A nanobody against the C-terminal helix of an mRNA interferase

The surface we are looking at is a helix near the end of an mRNA interferase from an Actinomycetota bacterium, together with the short tail that follows it. A nanobody covers this patch with its three binding loops, CDR1, CDR2 and CDR3. Nothing here rests on a binding experiment: every structure and every effect is a prediction.

Here is the target: MIYRRQVWLVSLDEETIGREQSGTRPALVLSNNDFNSRSNSGLVVIIPITTSIRPMASHVPVKQPEGGLMYDSSIMCEQVKSISTERLIRPFGTVSEATIGKVEEIISVLLELPF

And here is the starting nanobody: EVQLQASGGGLVQAGGSLRLSCAASGRTESIAITAWFRQAPGKEREFVTAIGWALGRASYTDSVKGRFTISRDNAKNTVYLEMNSLKPEDTAVYYCATRGGGSSYGPSDPEGWDYWGQGTQVTVSS

Predicted starting complex, target first:
């Protein structure tokens, strides 16, 4: 089952353009559990994770071993996207409530949602 | 565990100002959001304002918009509430609270908040 706050290994290779992240990499599941459980859509909303640490306000740092990550990493909130659940390879773990809260704040700003 | 110390309350005339502080200690890295709630005598605890720790985004209940300003000092792990143009109806015990993300409770629901400070009394006389 796919749950919010999980980190999964995902495949992004065939649809990346420009500064979008590509390749096989970890991603944070952001879509809620009700949406994820409705396999009819075949989609999940995720945020790619990178080990390329940069000083960006839209990134949330995550230190290993949080989320089952092997290396210190960053959640790149500006690269939030919907992907096919067929791109999900295997789960790594789950990030903390503090981490998802920071992601939620940044997403709310990027998308001009209520906070 | 997170410990919260709320301070800065007092007695003030209507139209006056006060500044409240909420100092956090302990596992402060677990905090994503800090809020202020208030409770007037005979009433339920109500949401006043909140601020996020990542970007400092703030939200306010309608009755305090334009009069209250929430802010954060990252170096001191302290959240402030500047209360201006105070009215007698602002009289209450003010509580700060913190939480992480991913809560199934609405942001104004007191049950969605993990840690609470003891209150500080604000009294606005006419």
């Amino acid at each position: 089952m796919i749950y919010r706050r999980q980190v999964w290994l995902v495949s992004l290779d065939e649809e990346t353009i420009g500064r979008e992240q590509s390749g096989t990499r970890p991603a944070l599941v952001l879509s809620n559990n009700d949406f994820n459980s409705r396999s009819n859509s075949g989609l999940v909303v995720i945020i790619p994770i990178t080990t390329s640490i940069r000083p960006m306000a839209s990134h949330v740092p995550v230190k290993q071993p949080e989320g089952g990550l092997m290396y210190d990493s960053s959640i790149m909130c500006e690269q939030v996207k919907s992907i096919s659940t067929e791109r999900l390879i295997r789960p790594f773990g789950t990030v903390s409530e503090a981490t998802i809260g920071k992601v939620e704040e940044i997403i709310s700003v990027l998308l001009e949602l209520p906070f | 565990e997170v410990q919260l110390q709320a301070s800065g309350g007092g007695l003030v005339q209507a139209g006056g100002s006060l500044r409240l502080s909420c100092a956090a200690s302990g596992r402060t890295e677990s905090i994503a959001i800090t809020a202020w709630f208030r409770q007037a005598p005979g009433k339920e605890r109500e949401f006043v304002t909140a601020i996020g720790w990542a970007l400092g985004r703030a939200s306010y209940t309608d009755s305090v918009k334009g009069r209250f300003t929430i802010s954060r000092d990252n170096a001191k792990n302290t959240v402030y509430l500047e209360m201006n143009s105070l009215k007698p109806e602002d009289t209450a015990v003010y509580y700060c609270a913190t939480r992480g993300g991913g809560s199934s409770y609405g942001p104004s629901d007191p049950e969605g908040w993990d840690y609470w400070g003891q209150g500080t009394q604000v009294t606005v006389s006419s």

Numbering runs sequentially along each chain, with no antibody scheme. On the target, the helical stretch spans Glu97 to Val109, and the tail ends at Phe115. Every replacement is in the nanobody, and each variant is built on the best design so far, which we call the incumbent.

We begin with S59T, and the ranking is about unchanged. Ser59, in CDR2, hydrogen bonds to the backbone of the target's Phe115. Threonine, with its extra methyl, rests against that residue instead. The trade appears even, and the incumbent stays.

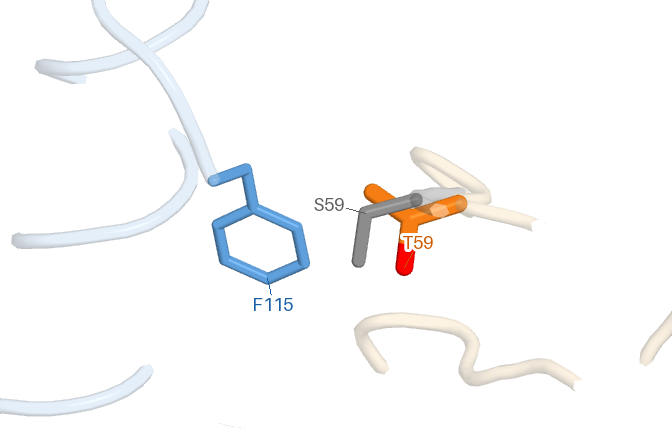
S59T beside the target's Phe115, with the old side chain in gray, the new one in orange and target residues in blue. Only one of the repeated predictions is pictured each time, with dashes for its possible hydrogen bonds; the text follows the consensus of the predictions, so the two can differ.

With G102N, predicted affinity is lower. Gly102 of CDR3 offers a backbone hydrogen bond to the target's Glu104. Asparagine keeps it, adds a side-chain hydrogen bond and packs against the glutamate. Those gains don't explain the loss; perhaps the loop needs a conformation that comes more easily to glycine.

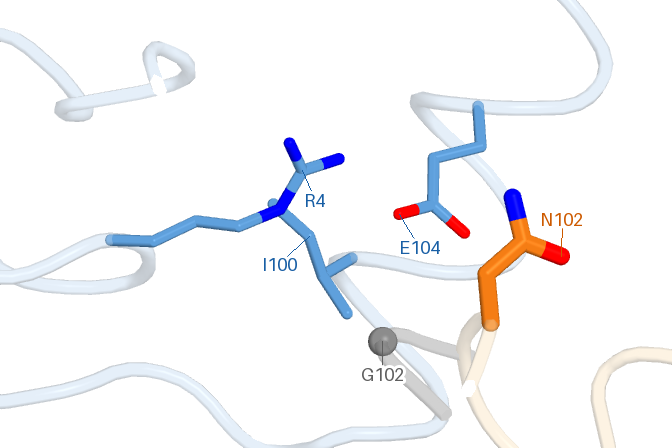
G102N with the target's Arg4, Ile100 and Glu104.

The variant combining E29F, R57M and S59L ranks worse. Glu29 in CDR1 only grazes the target's Ala98, but Arg57 in CDR2 lies across Glu105, Ser108, Val109 and Phe115, hydrogen bonding to Ser108 and the Leu113 backbone. Methionine and leucine cannot supply the side-chain hydrogen bonds of Arg57 and Ser59. Still, the complex cannot be modelled reliably, and no one replacement can be blamed.

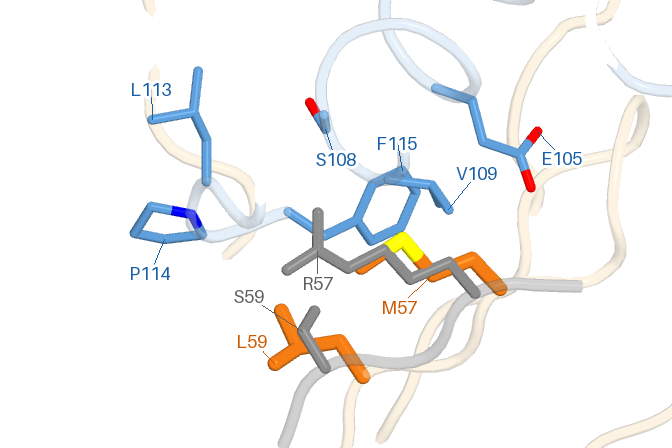
R57M and S59L with target residues Glu105, Ser108, Val109 and Leu113 to Phe115.

Next is P107M, and computed binding goes down. Pro107 in CDR3 has no lasting contact with the target, and the variant's placement is uncertain, so contacts offer no explanation. Proline may help hold the loop's shape in this design.

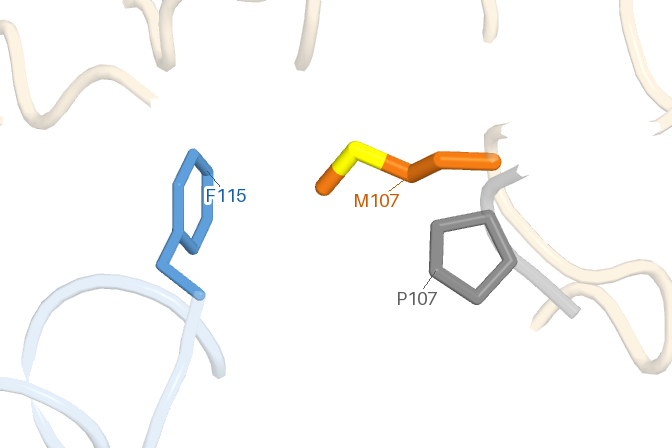
P107M near the target's Phe115.

R57Y ranks about level with the incumbent. Tyrosine covers the same target residues as arginine and still hydrogen bonds to the Leu113 backbone, though the bonds to Ser108 disappear. A long side chain with a polar tip seems to serve here even without a positive charge. We keep arginine.

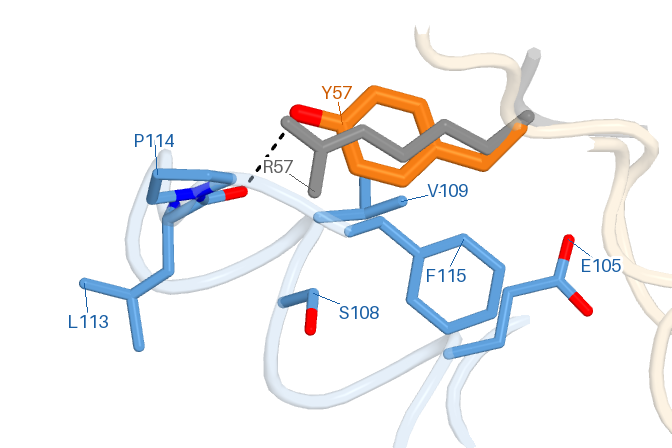
R57Y with the target's Glu105, Ser108, Val109 and Leu113 to Phe115.

The G56D variant is predicted to bind far better, and it becomes the incumbent. Before and after, this CDR2 position makes a backbone hydrogen bond to the target's Glu105, so the contacts leave the gain unexplained. Aspartate might steady the turn that presents several backbone groups to that glutamate.

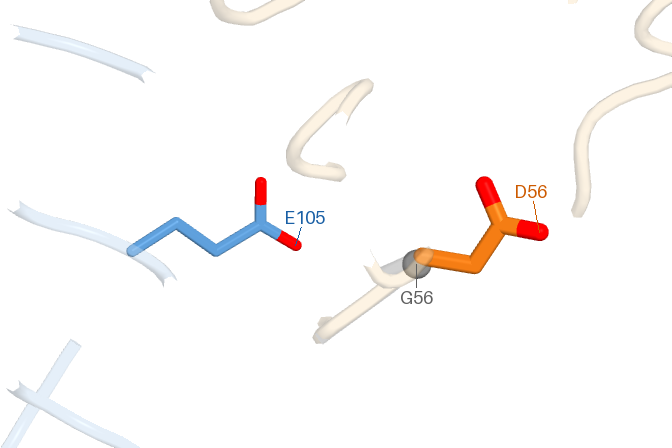
G56D next to the target's Glu105.

For L55V, predicted affinity is far lower. Leu55 in CDR2 bonds to the target's Glu105 through its backbone and settles its side chain against Ile106 and Val109. With valine, no dependable complex emerges. Being shorter and branched close to the backbone, it plausibly misses that hydrophobic patch or strains the turn.

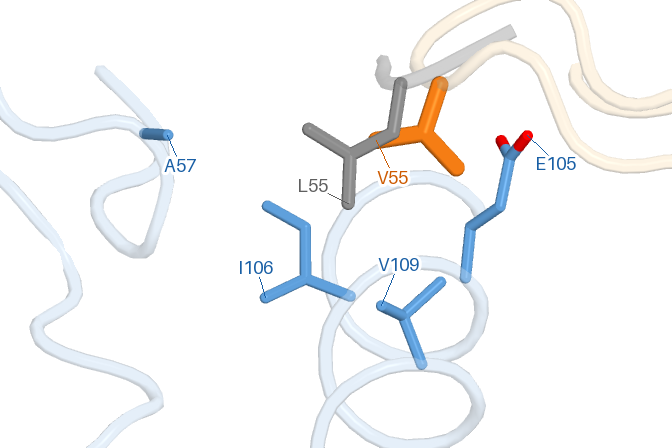
L55V with the target's Ala57, Glu105, Ile106 and Val109.

Now take I31W, R57I and G102Y together: the variant ranks far worse. Ile31 in CDR1 merely brushes the target's Ala98 and Lys102. Isoleucine at 57 gives up arginine's reach and polar tip, while tyrosine puts a ring where glycine meets the target's Glu104. The binding geometry is unresolved, and any of these could contribute.

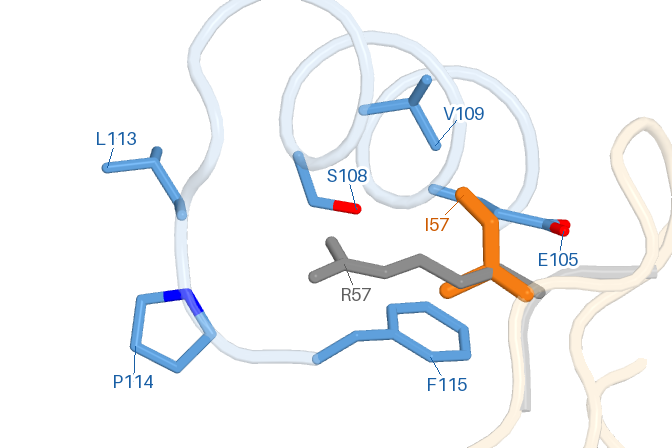
R57I, with the variant laid onto the earlier design's pose, beside the target's Glu105, Ser108, Val109 and Leu113 to Phe115.

Computed binding goes down sharply with I31A, D56E and G100R. Alanine trims a marginal CDR1 contact, glutamate lengthens the aspartate in the CDR2 turn, and arginine adds bulk where Gly100 of CDR3 skims the target's Glu97 and Ala98. Although arginine could in principle pair with Glu97, there is no trustworthy arrangement to inspect, and the effects cannot be separated.

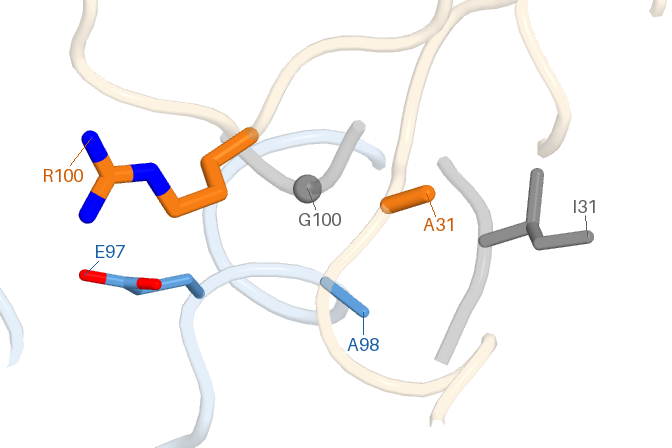
G100R and I31A with the target's Glu97 and Ala98.

S30E ranks better and takes over as the incumbent. Serine and glutamate alike make only glancing contact from CDR1 with the target's Ala98, and elsewhere the nanobody's Ser59 loses its hydrogen bond to Phe115. Nothing in these contacts accounts for the improvement.

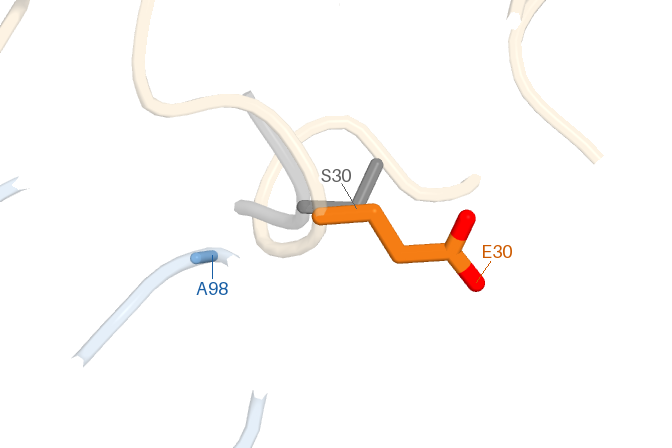
S30E near the target's Ala98.

We return to S59T on this new background, and predicted affinity is essentially the same. Ser59 now hardly reaches the target's Phe115, and threonine does no more. Serine stays.

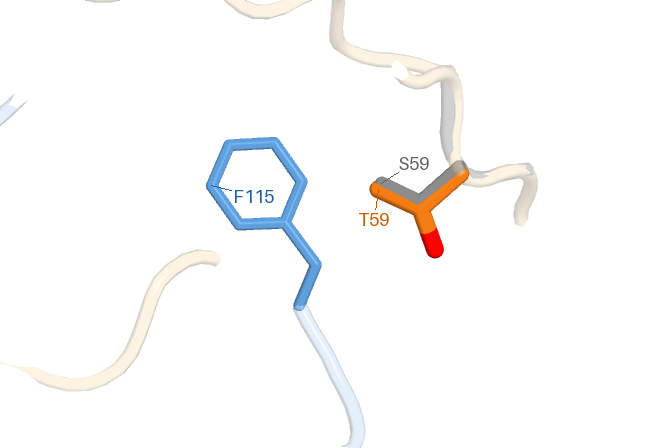
S59T and the target's Phe115.

With A54Y, the nanobody is predicted to bind far worse. Ala54 in CDR2 sits against the target's Lys102 and Ile106, its backbone bonded to Glu105. Tyrosine retains all this and reaches the backbone of the target's His59, while the nanobody's Ser59 regains its bond to Phe115. But the nanobody's Trp53 loses its backbone bond to Glu105, and its Ala32 comes off the target's Ala98 and Gly101. The ring probably wedges the neighboring residues away from the helix.

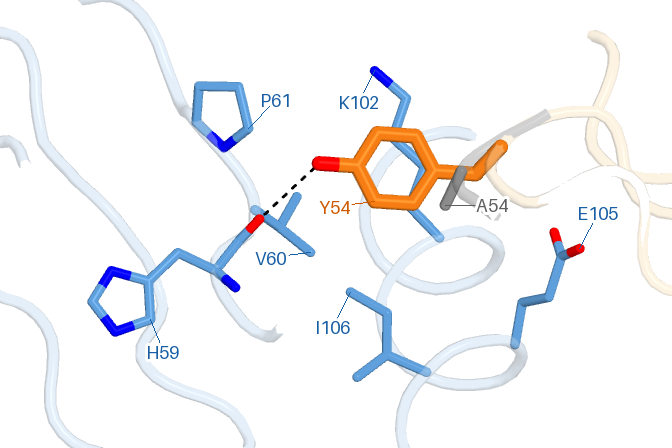
A54Y with the target's His59, Val60, Pro61, Lys102, Glu105 and Ile106.

G101Q ranks far worse than the incumbent. The nanobody's Gly101, in CDR3, comes close enough to the target's Glu97 for a hydrogen bond between their backbones. The glutamine variant cannot be placed with confidence, which may mean that such a close approach leaves no room for its side chain.

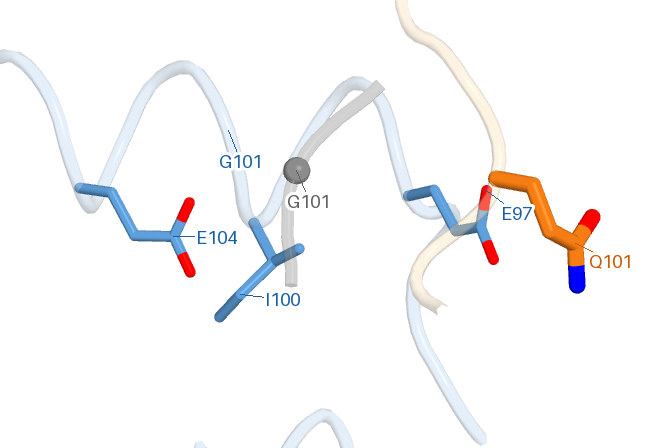
G101Q, with the variant laid onto the earlier design's pose, beside the target's Glu97, Ile100, Gly101 and Glu104.

When S59T, P107M and W113Y come together, computed binding goes up, and all three pass into the incumbent. Thr59 and Met107 both pack against the target's Phe115, which serine scarcely touched and proline never held. Position 113 in CDR3 has no stable target contact with either ring. Enclosing the phenylalanine is a plausible benefit, but we can credit no single replacement: on earlier backgrounds, S59T alone was neutral and P107M alone ranked worse.

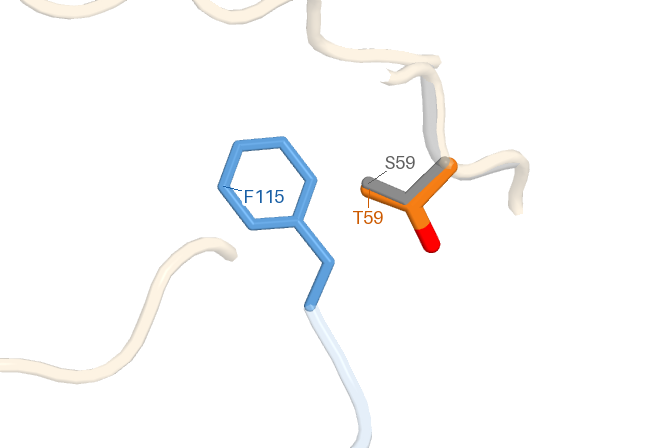
S59T with the target's Phe115.

Predicted affinity is much lower with A54L. Leucine still meets the target's Lys102 and Ile106 and keeps the backbone bond to Glu105, but no longer packs against that glutamate. The nanobody's Leu55 shifts from the target's Ala57 toward Glu105. As with tyrosine, Trp53 loses its bond to Glu105 and Ala32 leaves Ala98, so size looks like the shared problem.

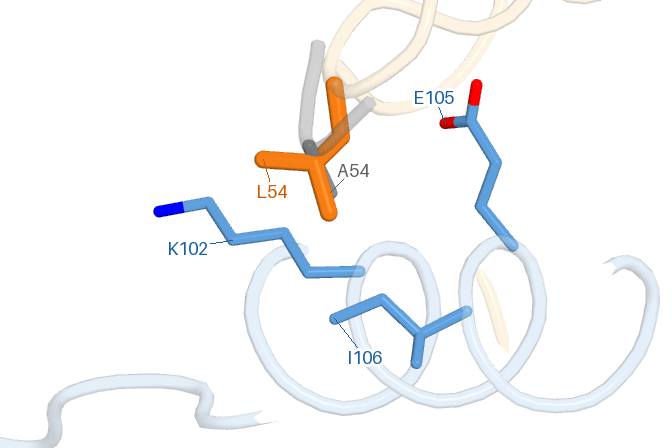
A54L with the target's Lys102, Glu105 and Ile106.

R57L is predicted to bind worse. Leucine preserves the backbone bond to the target's Glu105 and the packing on Glu105, Val109 and Phe115, but lets go of Ser108 and Leu113. The nanobody's Thr59 also slips off Phe115. Since tyrosine held level earlier while still covering Ser108 and bonding to Leu113, reach and a hydrogen bond donor seem to be what leucine lacks.

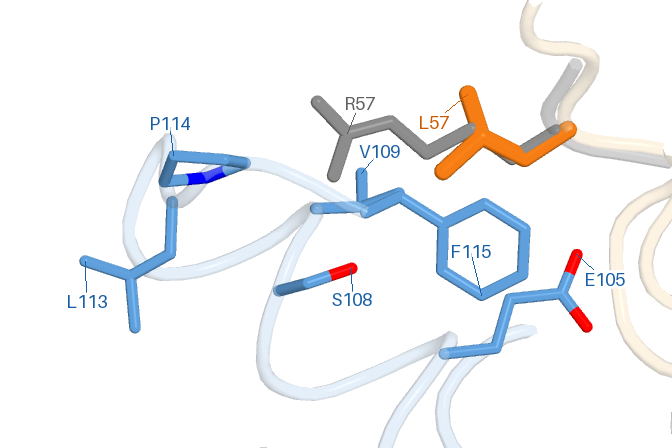
R57L with the target's Glu105, Ser108, Val109 and Leu113 to Phe115.

The best design overall carries S30E, G56D, S59T, P107M and W113Y. It ranks far better than the start, and its interface is modelled with confidence.

Its sequence is: EVQLQASGGGLVQAGGSLRLSCAASGRTEEIAITAWFRQAPGKEREFVTAIGWALDRATYTDSVKGRFTISRDNAKNTVYLEMNSLKPEDTAVYYCATRGGGSSYGMSDPEGYDYWGQGTQVTVSS

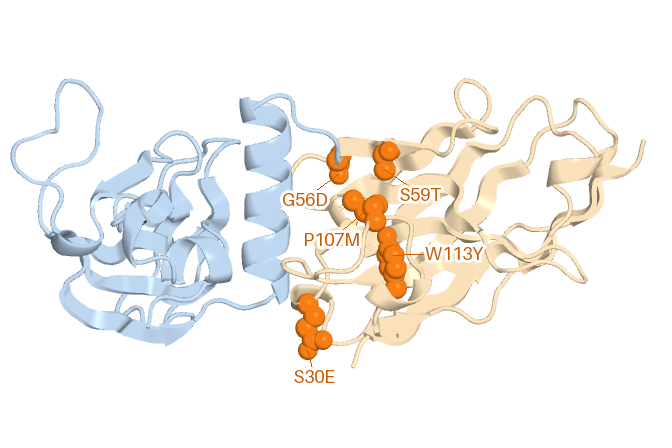
The whole final complex, with the target in pale blue, the nanobody in pale orange and side chains that differ from the start as orange spheres.

So what does this target want? The predictions favor a CDR2 turn, Trp53 through Arg57, whose backbone gathers around the target's Glu105. Within it they favor a small alanine at 54, leucine at 55 against Ile106 and Val109, aspartate at 56, and a long hydrogen bond donor at 57, arginine or tyrosine, reaching the Leu113 backbone. In CDR3 they favor glycines at 101 and 102, where the backbone meets the target's Glu97 and Glu104. Thr59 and Met107 around the target's Phe115 are favored as a package with Tyr113, and Glu30 helps for reasons the contacts don't reveal.

The predictions argue against bulk at 54, valine at 55, a purely hydrophobic side chain at 57, and replacing the glycines at 101 and 102. On this helix, an added contact seems to be worth little if it disturbs the close fit of the backbone.